# Fitting a minibinder to a DinB-like protein

How do you cover a surface that is both oily and charged? This site, on a DinB-like domain-containing protein from Bacteria candidate phyla, mixes aromatic and aliphatic side chains with arginines and glutamates. A binder must shield the former from water without leaving the latter buried and unpaired. Ours is a helical minibinder of 68 residues.

Target sequence: MIASARGFADYFDGVRRRTVGFFRAIPAERIDWAPKAGEYTCGDIVRHVTATERMFVGAVVDGRWQYGGHDRALAPTREAALADLDAVHAECGARLRALGDAALADTRPALEQGAAPVRAWRLLLAMVEHEVHHRSQLASYLTWMGLEAPDIFGLGVEDVERLTASTAGRTA

Starting binder: SEEIDEAEDAIAFLAKKGNREAALRLLLELAKNNPDSDEVLYFGMDVLLEFGYSEEDFEEFFSFFENS

Co-folded model of the target and the binder:
């Protein structure tokens, strides 16, 4: 289980840095691009990740579920959406770091009405899962726009092959 | 540690190559041998999340970090 609120917050900073790499690959002039009418735009994805971070952290810290929305008007440009993402992440990170570790094992109401209570640390895991999902969605958008998505883990295949060549070359 | 780093690099390589079962087996062994390591905990979370492992795989992985 996730047993340290500060440890998780430091970990999630790393997750977020990778996410920002994907979001910065969105061309500013294509912030409203979507693959099909009715799908999330690139900007909707960024605003949605901002809103869901606040939502999950609010559920963990306050025990209440609130979703602030992802309307274009909240942050209509790439720069505005990225600035809001950063500000909300700093706020949420501070709230998590102030949380006592014992609170991570306590339960919170589930998002789905009538479902069993969920341990707070599982909500933090769900937040990471959700962000990774939307990163993958955006990676597909970048490919469909003819752009290159960042590598998983920040390492390319070449880097992994280089690092493992020294391991494979050793005889035990 | 250097030994943990080397194991992690091998696990990530196998997962990236699509050798999902071998990557998982090595990750579970790494977790079993390092039940107090936050580095291994968060590395394993990254692998399981980024490469889309099952909820059952997550539960087995986390079992090594609960009072072990």
């Amino acid at each position: 289980m996730i047993a340290s609120a500060r440890g998780f917050a430091d970990y999630f900073d790393g997750v977020r840095r990778r996410t920002v790499g994907f979001f910065r690959a969105i061309p500013a002039e294509r912030i409203d691009w979507a693959p099909k009418a009715g799908e999330y735009t690139c900007g909707d994805i960024v605003r949605h990740v901002t809103a869901t971070e606040r939502m999950f952290v609010g559920a963990v810290v306050d025990g209440r579920w609130q979703y602030g929305g992802h309307d274009r008007a909240l942050a209509p440009t790439r720069e505005a959406a990225l600035a809001d993402l950063d500000a909300v992440h700093a706020e949420c990170g501070a709230r998590l770091r102030a949380l006592g570790d014992a609170a991570l094992a306590d339960t919170r109401p589930a998002l789905e009405q009538g479902a069993a209570p969920v341990r707070a640390w599982r909500l933090l895991l769900a937040m990471v899962e959700h962000e990774v999902h939307h990163r993958s969605q955006l990676a597909s958008y970048l490919t469909w726009m003819g752009l290159e998505a960042p590598d998983i883990f920040g390492l390319g295949v070449e880097d992994v092959e280089r690092l493992t060549a020294s391991t494979a070359g050793r005889t035990a | 540690s250097e030994e943990i780093d080397e194991a992690e690099d091998a696990i990530a390589f196998l997962a990236k190559k699509g050798n999902r079962e071998a990557a998982l087996r090595l990750l579970l062994e790494l977790a079993k041998n390092n039940p107090d390591s936050d580095e291994v905990l968060y590395f394993g979370m990254d692998v399981l999340l980024e490469f889309g492992y099952s909820e059952e795989d997550f539960e087995e992985f986390f079992s090594f970090f609960e009072n072990s």

Nothing here has been made or tested, so every structure and binding effect is a computed prediction. Each round mutates the incumbent, the best binder so far.

## Round 1: F58W

Problem: Does F58W leave predicted binding better or worse than the incumbent's?

Solution: Worse. In the binder's fourth helix, either ring rests on target L125, and binder F62 now also reaches target M1. The bulkier indole finds no new partner, though the contacts do not explain the decline.

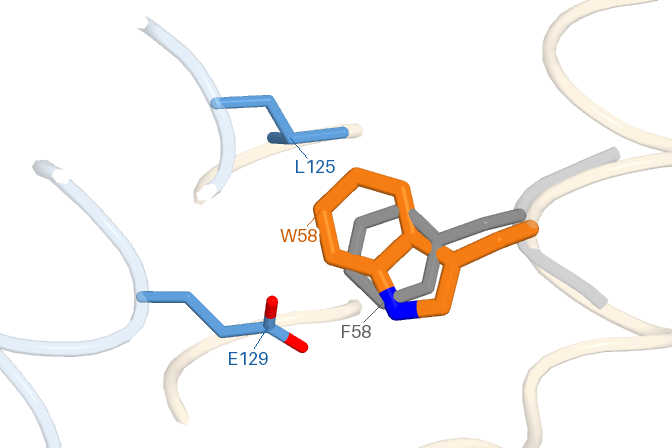
F58W beside target L125 and E129, with the old side chain gray, the new one orange and target residues blue. Throughout, dashed lines are the polar contacts of just the one model drawn; the text follows the consensus of the predictions, so the two can differ.

## Round 2: M45V

Problem: What is the computed verdict on M45V?

Solution: Unfavorable: weaker predicted binding. From the binder's third helix, methionine reaches target I2 and Y11. The shorter valine meets only target L125, probably leaving that hydrophobic patch less covered.

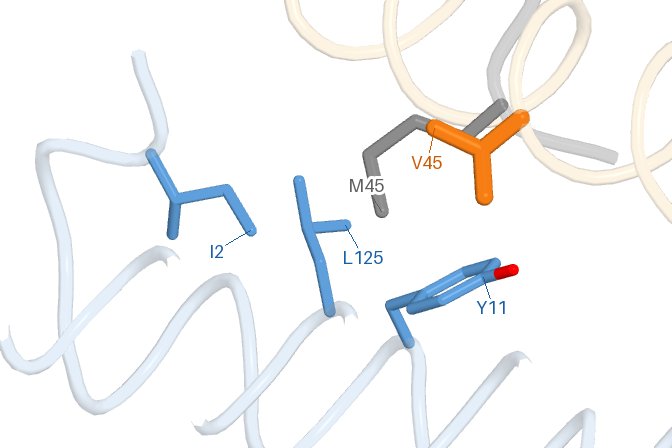
M45V with target I2, Y11 and L125.

## Round 3: E50D

Problem: Is E50D likely to make the binder stickier?

Solution: No, it is predicted to be less sticky. This third-helix acid keeps its salt bridge to target R135 and its contact with F153, even adding I152. The contacts offer no explanation, but a shorter arm may pair less comfortably.

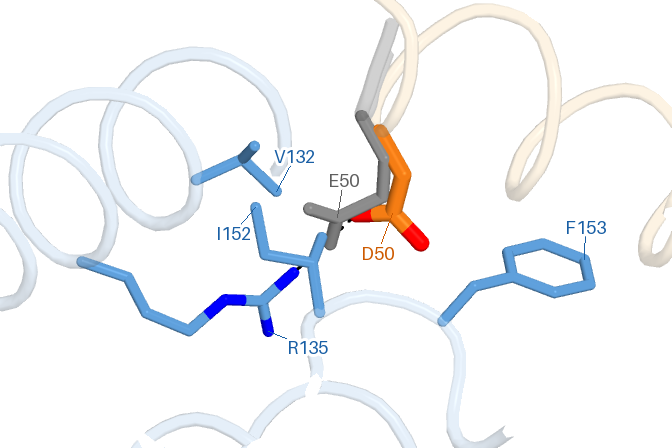
E50D with target V132, R135, I152 and F153.

## Round 4: Y42L and E59M

Problem: Do Y42L and E59M improve predicted binding?

Solution: No, they make it far worse, and the binder cannot be placed reliably. In the incumbent, third-helix Y42 lies against target G7, F8 and Y11 and hydrogen-bonds to the F8 backbone, while fourth-helix E59 pairs with target R122. A ring and a charge vanish together, so we cannot divide the blame.

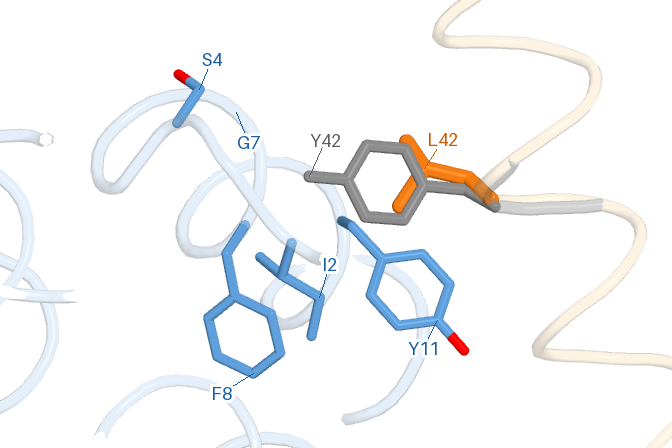
Y42L laid onto the earlier pose, with target I2, G7, F8 and Y11.

## Round 5: E50D and E66D

Problem: With E50D and E66D, is predicted binding better or worse?

Solution: Far worse, with no trustworthy pose. Binder E66, in the closing loop, had touched target M1. Since E50D alone costs less, shortening this second acid seems to add harm.

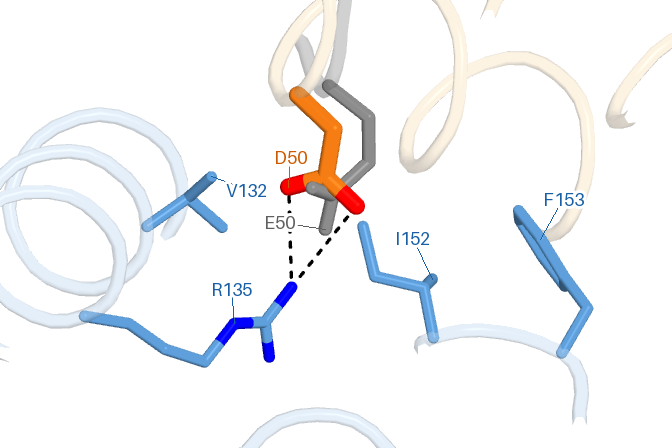
E50D with target R135, I152 and F153.

## Round 6: F62M

Problem: How does the prediction judge F62M?

Solution: Unfavorably: binding is expected to weaken. Fourth-helix F62 leans on target W121 and L125. Methionine is also hydrophobic, but its flexibility may be a liability; the pose is too uncertain to tell.

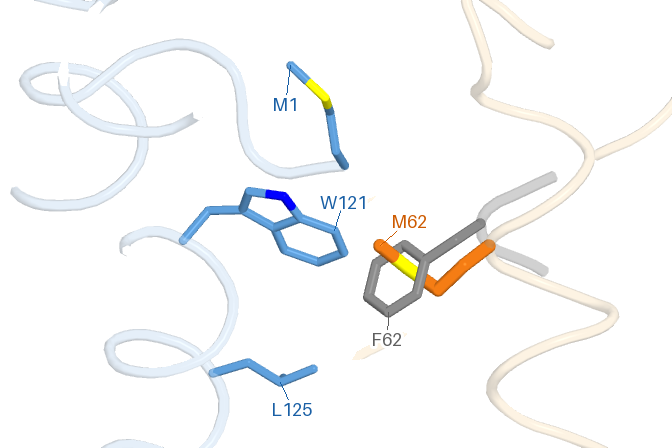
F62M with target M1, W121 and L125.

## Round 7: E2K and E50D

Problem: Should we expect a stickier binder from E2K and E50D?

Solution: No, one predicted to be far less sticky, with no dependable pose. Binder E2, in the first helix, has no lasting target contact. Yet the pair fares worse than E50D alone, so the charge reversal may act indirectly.

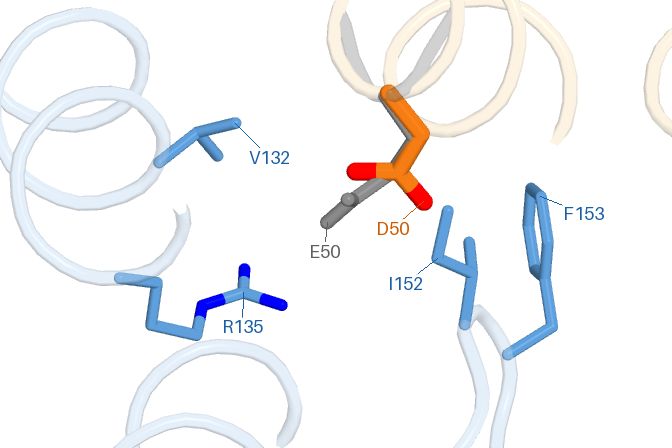
E50D laid onto the earlier pose, with target R135, I152 and F153.

## Round 8: E6P

Problem: Does E6P improve modelled binding?

Solution: No, it worsens it. Neither residue touches the target steadily, but proline lacks a backbone NH and may disturb the first helix. The pose shifts: binder M45 trades target I2 and Y11 for L125, and binder F62 leaves target W121, despite new contacts from binder K16 and Y42.

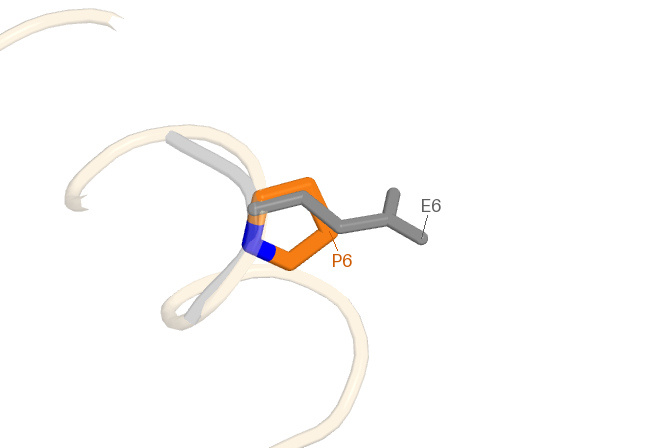
E6P, with the old binder laid onto the new pose and no target residue near enough to draw.

## Round 9: K16R and E59I

Problem: Do K16R and E59I leave predicted binding better or worse?

Solution: Far worse, and the placement becomes uncertain. First-helix K16 only grazes target V160, and arginine preserves its charge. Isoleucine cannot replace the salt bridge from binder E59 to target R122, which makes it the likelier culprit, though unproven.

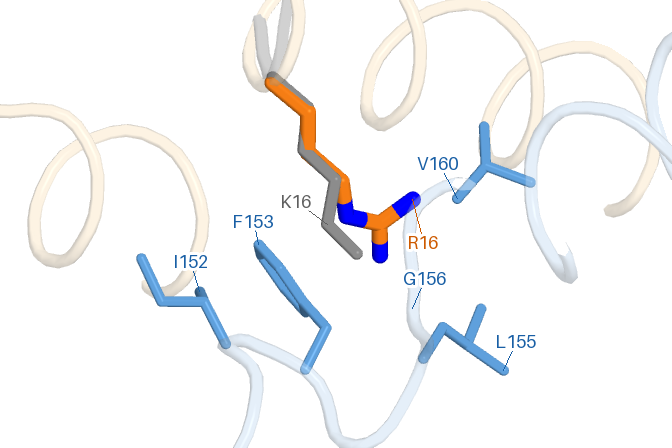
K16R laid onto the earlier pose, with target F153, L155 and V160.

## Round 10: Y42F and M45V

Problem: What is the computed verdict on Y42F with M45V?

Solution: Highly favorable: much stronger predicted binding, and a new incumbent. Without its hydroxyl, binder F42 gives up the hydrogen bond to target F8 but spans I2, G7, F8, Y11 and L125. Binder V45 again moves from target I2 and Y11 to L125.

The pose shifts, bringing binder D38 against target I2 and A3, with a hydrogen bond to the A3 backbone. Binder D46 and E50 lose their salt bridges to target R18 and R135, and binder F51 leaves target F153. Why does valine work now, when it hurt alone? Perhaps the ring covers what methionine vacates. Y42F is never tried alone, so credit belongs to the pair.

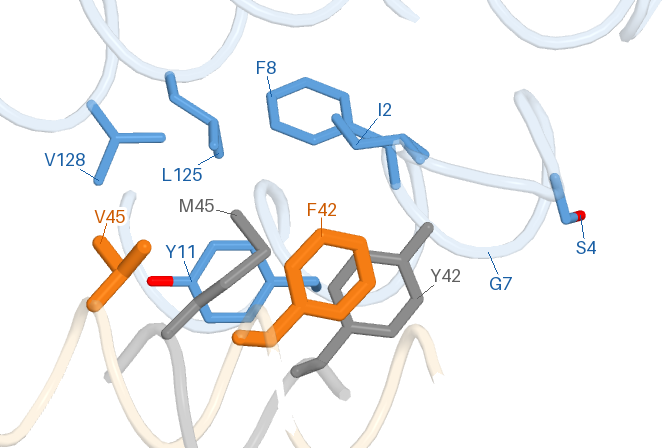
Y42F and M45V with target I2, G7, F8, Y11 and L125.

## Round 11: L49I

Problem: Is L49I likely to make the binder stickier?

Solution: No, likely less sticky in the model. Both isomers sit against target E129 and V132, so the contacts do not separate them. Isoleucine branches nearer the backbone, which may suit this spot on the third helix less well.

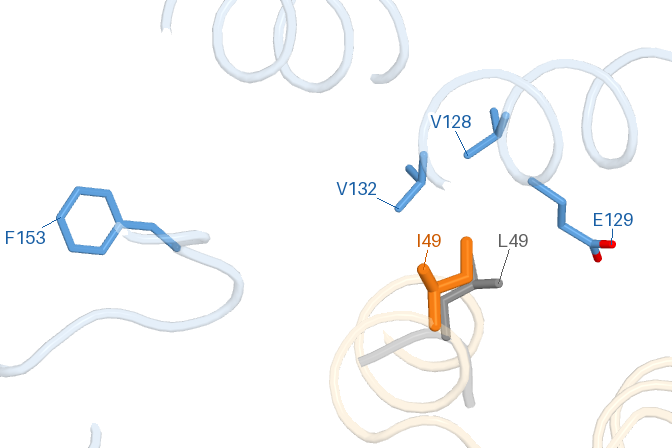
L49I with target V128, E129, V132 and F153.

## Round 12: F42Y and E66I

Problem: Do F42Y and E66I improve predicted binding?

Solution: No, it falls sharply, and no reliable pose emerges. The hydroxyl returns to a largely hydrophobic setting. Meanwhile binder E66, by now touching target W121 and pairing with R119 and R122, loses its charge. Either change could be responsible.

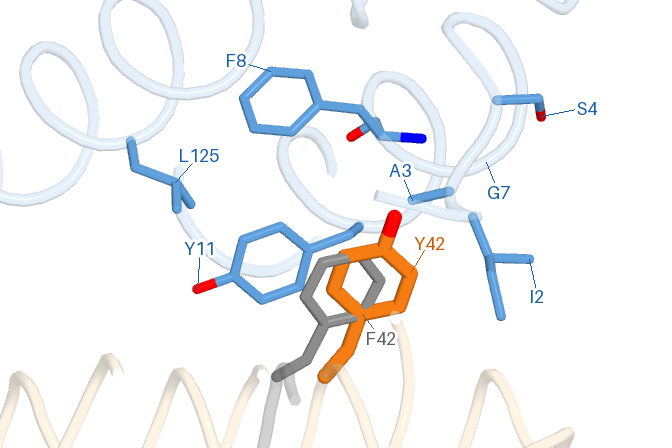
F42Y with target I2, G7, F8, Y11 and L125.

## Round 13: D5E and E50R

Problem: Is predicted binding better or worse after D5E and E50R?

Solution: Far worse, with the pose in doubt. First-helix D5 merely brushes target R170, while binder E50 rests on target F153 and L155. A positive charge near the target's arginines could be repelled, but neither mutation is isolated.

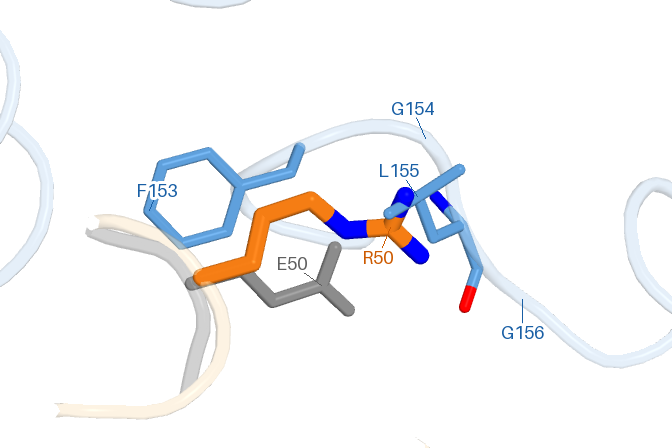
E50R laid onto the earlier pose, with target F153, G154 and L155.

## Round 14: D9A

Problem: What does the prediction make of D9A?

Solution: Favorable: stronger expected binding, so it becomes the incumbent. The first-helix aspartate skims target L163 and T167; alanine skims V160 and T164. Such faint contacts explain little, though alanine's preference for helices may help.

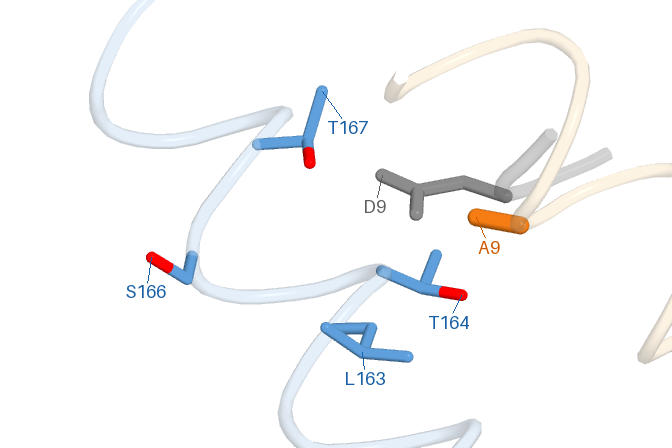
D9A with target L163, T164 and T167.

## Round 15: A12Y

Problem: Should A12Y make the binder stickier?

Solution: No, it is predicted to be less sticky. Alanine, in the first helix, hardly reaches target V160, whereas tyrosine presses on both V160 and L155. More contact brings no benefit, perhaps because the ring crowds a narrow gap.

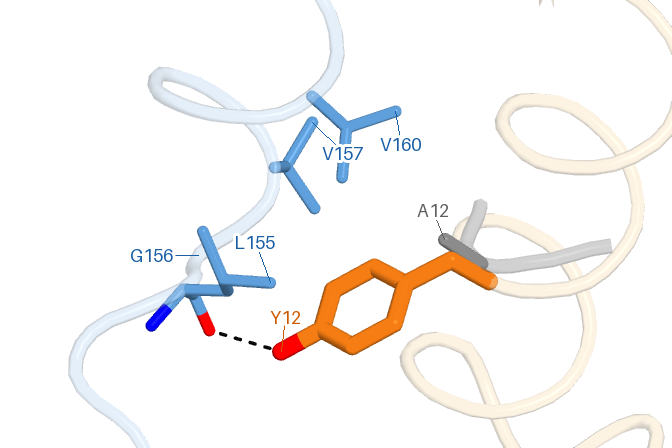
A12Y with target L155, V157 and V160.

## Round 16: L49H

Problem: Does L49H improve computed binding?

Solution: No, it makes it far worse, leaving no credible pose. Binder L49 nestles against target E129, V132 and F153. A polar ring probably fits poorly here, and together with L49I this suggests that both shape and hydrophobicity matter.

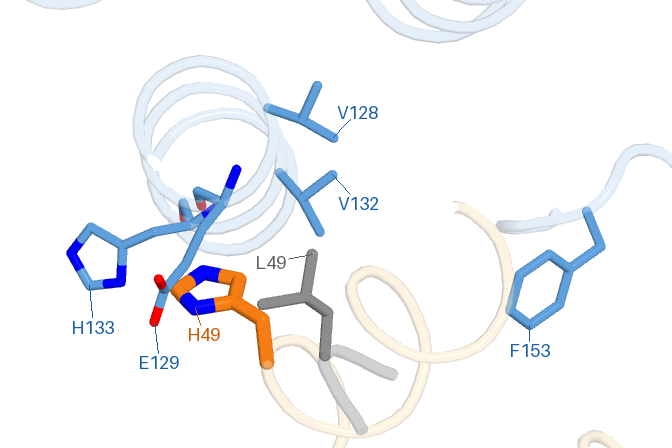
L49H with target V128, E129, V132 and F153.

## Round 17: F62V

Problem: Does F62V leave predicted binding better or worse?

Solution: Better, and it takes over as incumbent. Valine keeps the ring's contacts with target W121, R122 and L125. Binder L41 leaves target L125, but binder D46 and E50 recover their salt bridges to target R18 and R135, and E50 also reaches I152. A compact side chain may let the binder settle closer. Methionine fared worse here in the starting design, so simply removing the ring may not suffice.

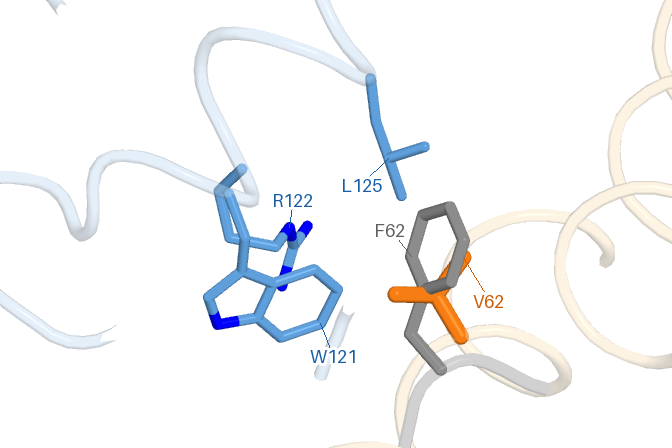
F62V with target W121, R122 and L125.

## Round 18: A9D

Problem: What is the computed verdict on A9D?

Solution: Indifferent: no real change in predicted binding, so alanine stays. Aspartate loses the faint touch on target T164, and binder K16 slips off target V157. Alanine's earlier advantage seems to depend on the rest of the design.

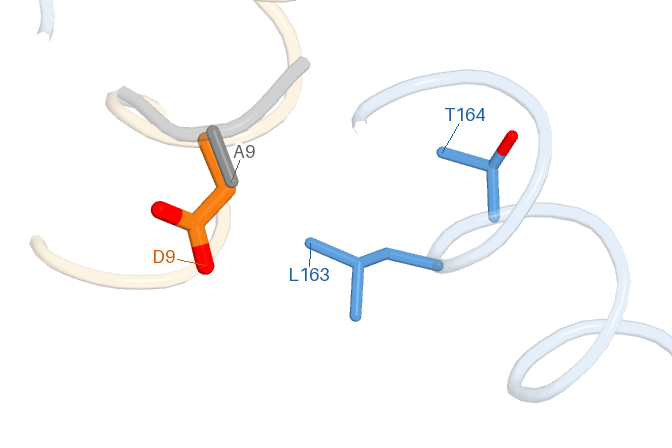
A9D with target L163 and T164.

## Round 19: D46E and E59L

Problem: Are D46E and E59L likely to make the binder stickier?

Solution: No, far less sticky by prediction. The longer third-helix acid keeps its bonds to target Y11 and R18 and adds R135, but no longer lies against Y11. Leucine forfeits the salt bridge to target R122. Binder F13 gains target V157, while binder K17 loses target E161 and binder E50 loses target F153. The two mutations' effects cannot be separated.

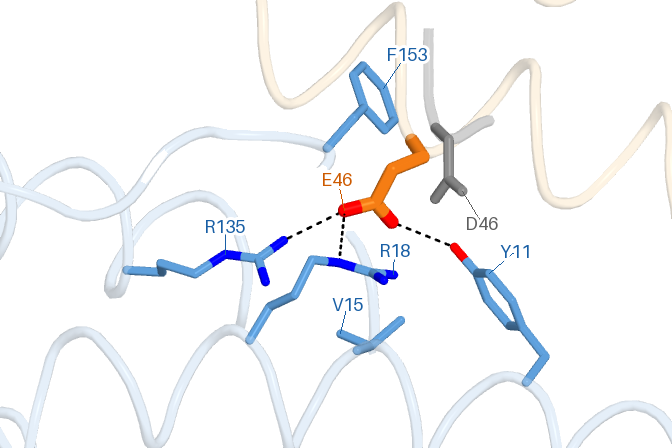
D46E with target Y11, R18, R135 and F153.

## What this target wants

The best design carries D9A, Y42F, M45V and F62V. Its modelled interface is confident, and its predicted binding is far better than the starting binder's.

Final binder: SEEIDEAEAAIAFLAKKGNREAALRLLLELAKNNPDSDEVLFFGVDVLLEFGYSEEDFEEFVSFFENS

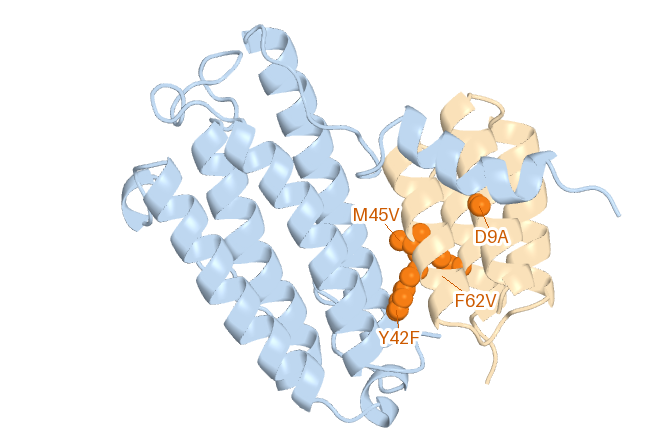
The final complex, with the target pale blue, the binder pale orange and the side chains changed from the start as orange spheres.

The predictions favor a closely fitted hydrophobic center. Binder F42 covers target I2, G7, F8 and Y11, partnered by a small V45 on target L125. Binder position 49 prefers leucine against target V128, E129 and V132, and position 62 a compact valine against target W121, R122 and L125.

Around this center, they favor acids facing arginines: binder D46 with target R18, E50 with R18 and R135, and E59 and E66 with R122. Binder D38 adds hydrogen bonds to the backbone of target A3 and S4. Every variant that removes the charge of E59 fares far worse, although each carries a second mutation.

The predictions disfavor shortening binder E50, adding bulk at positions 12 or 58, and placing proline at position 6. They also warn against counting on extra contact, or judging a mutation apart from its neighbors.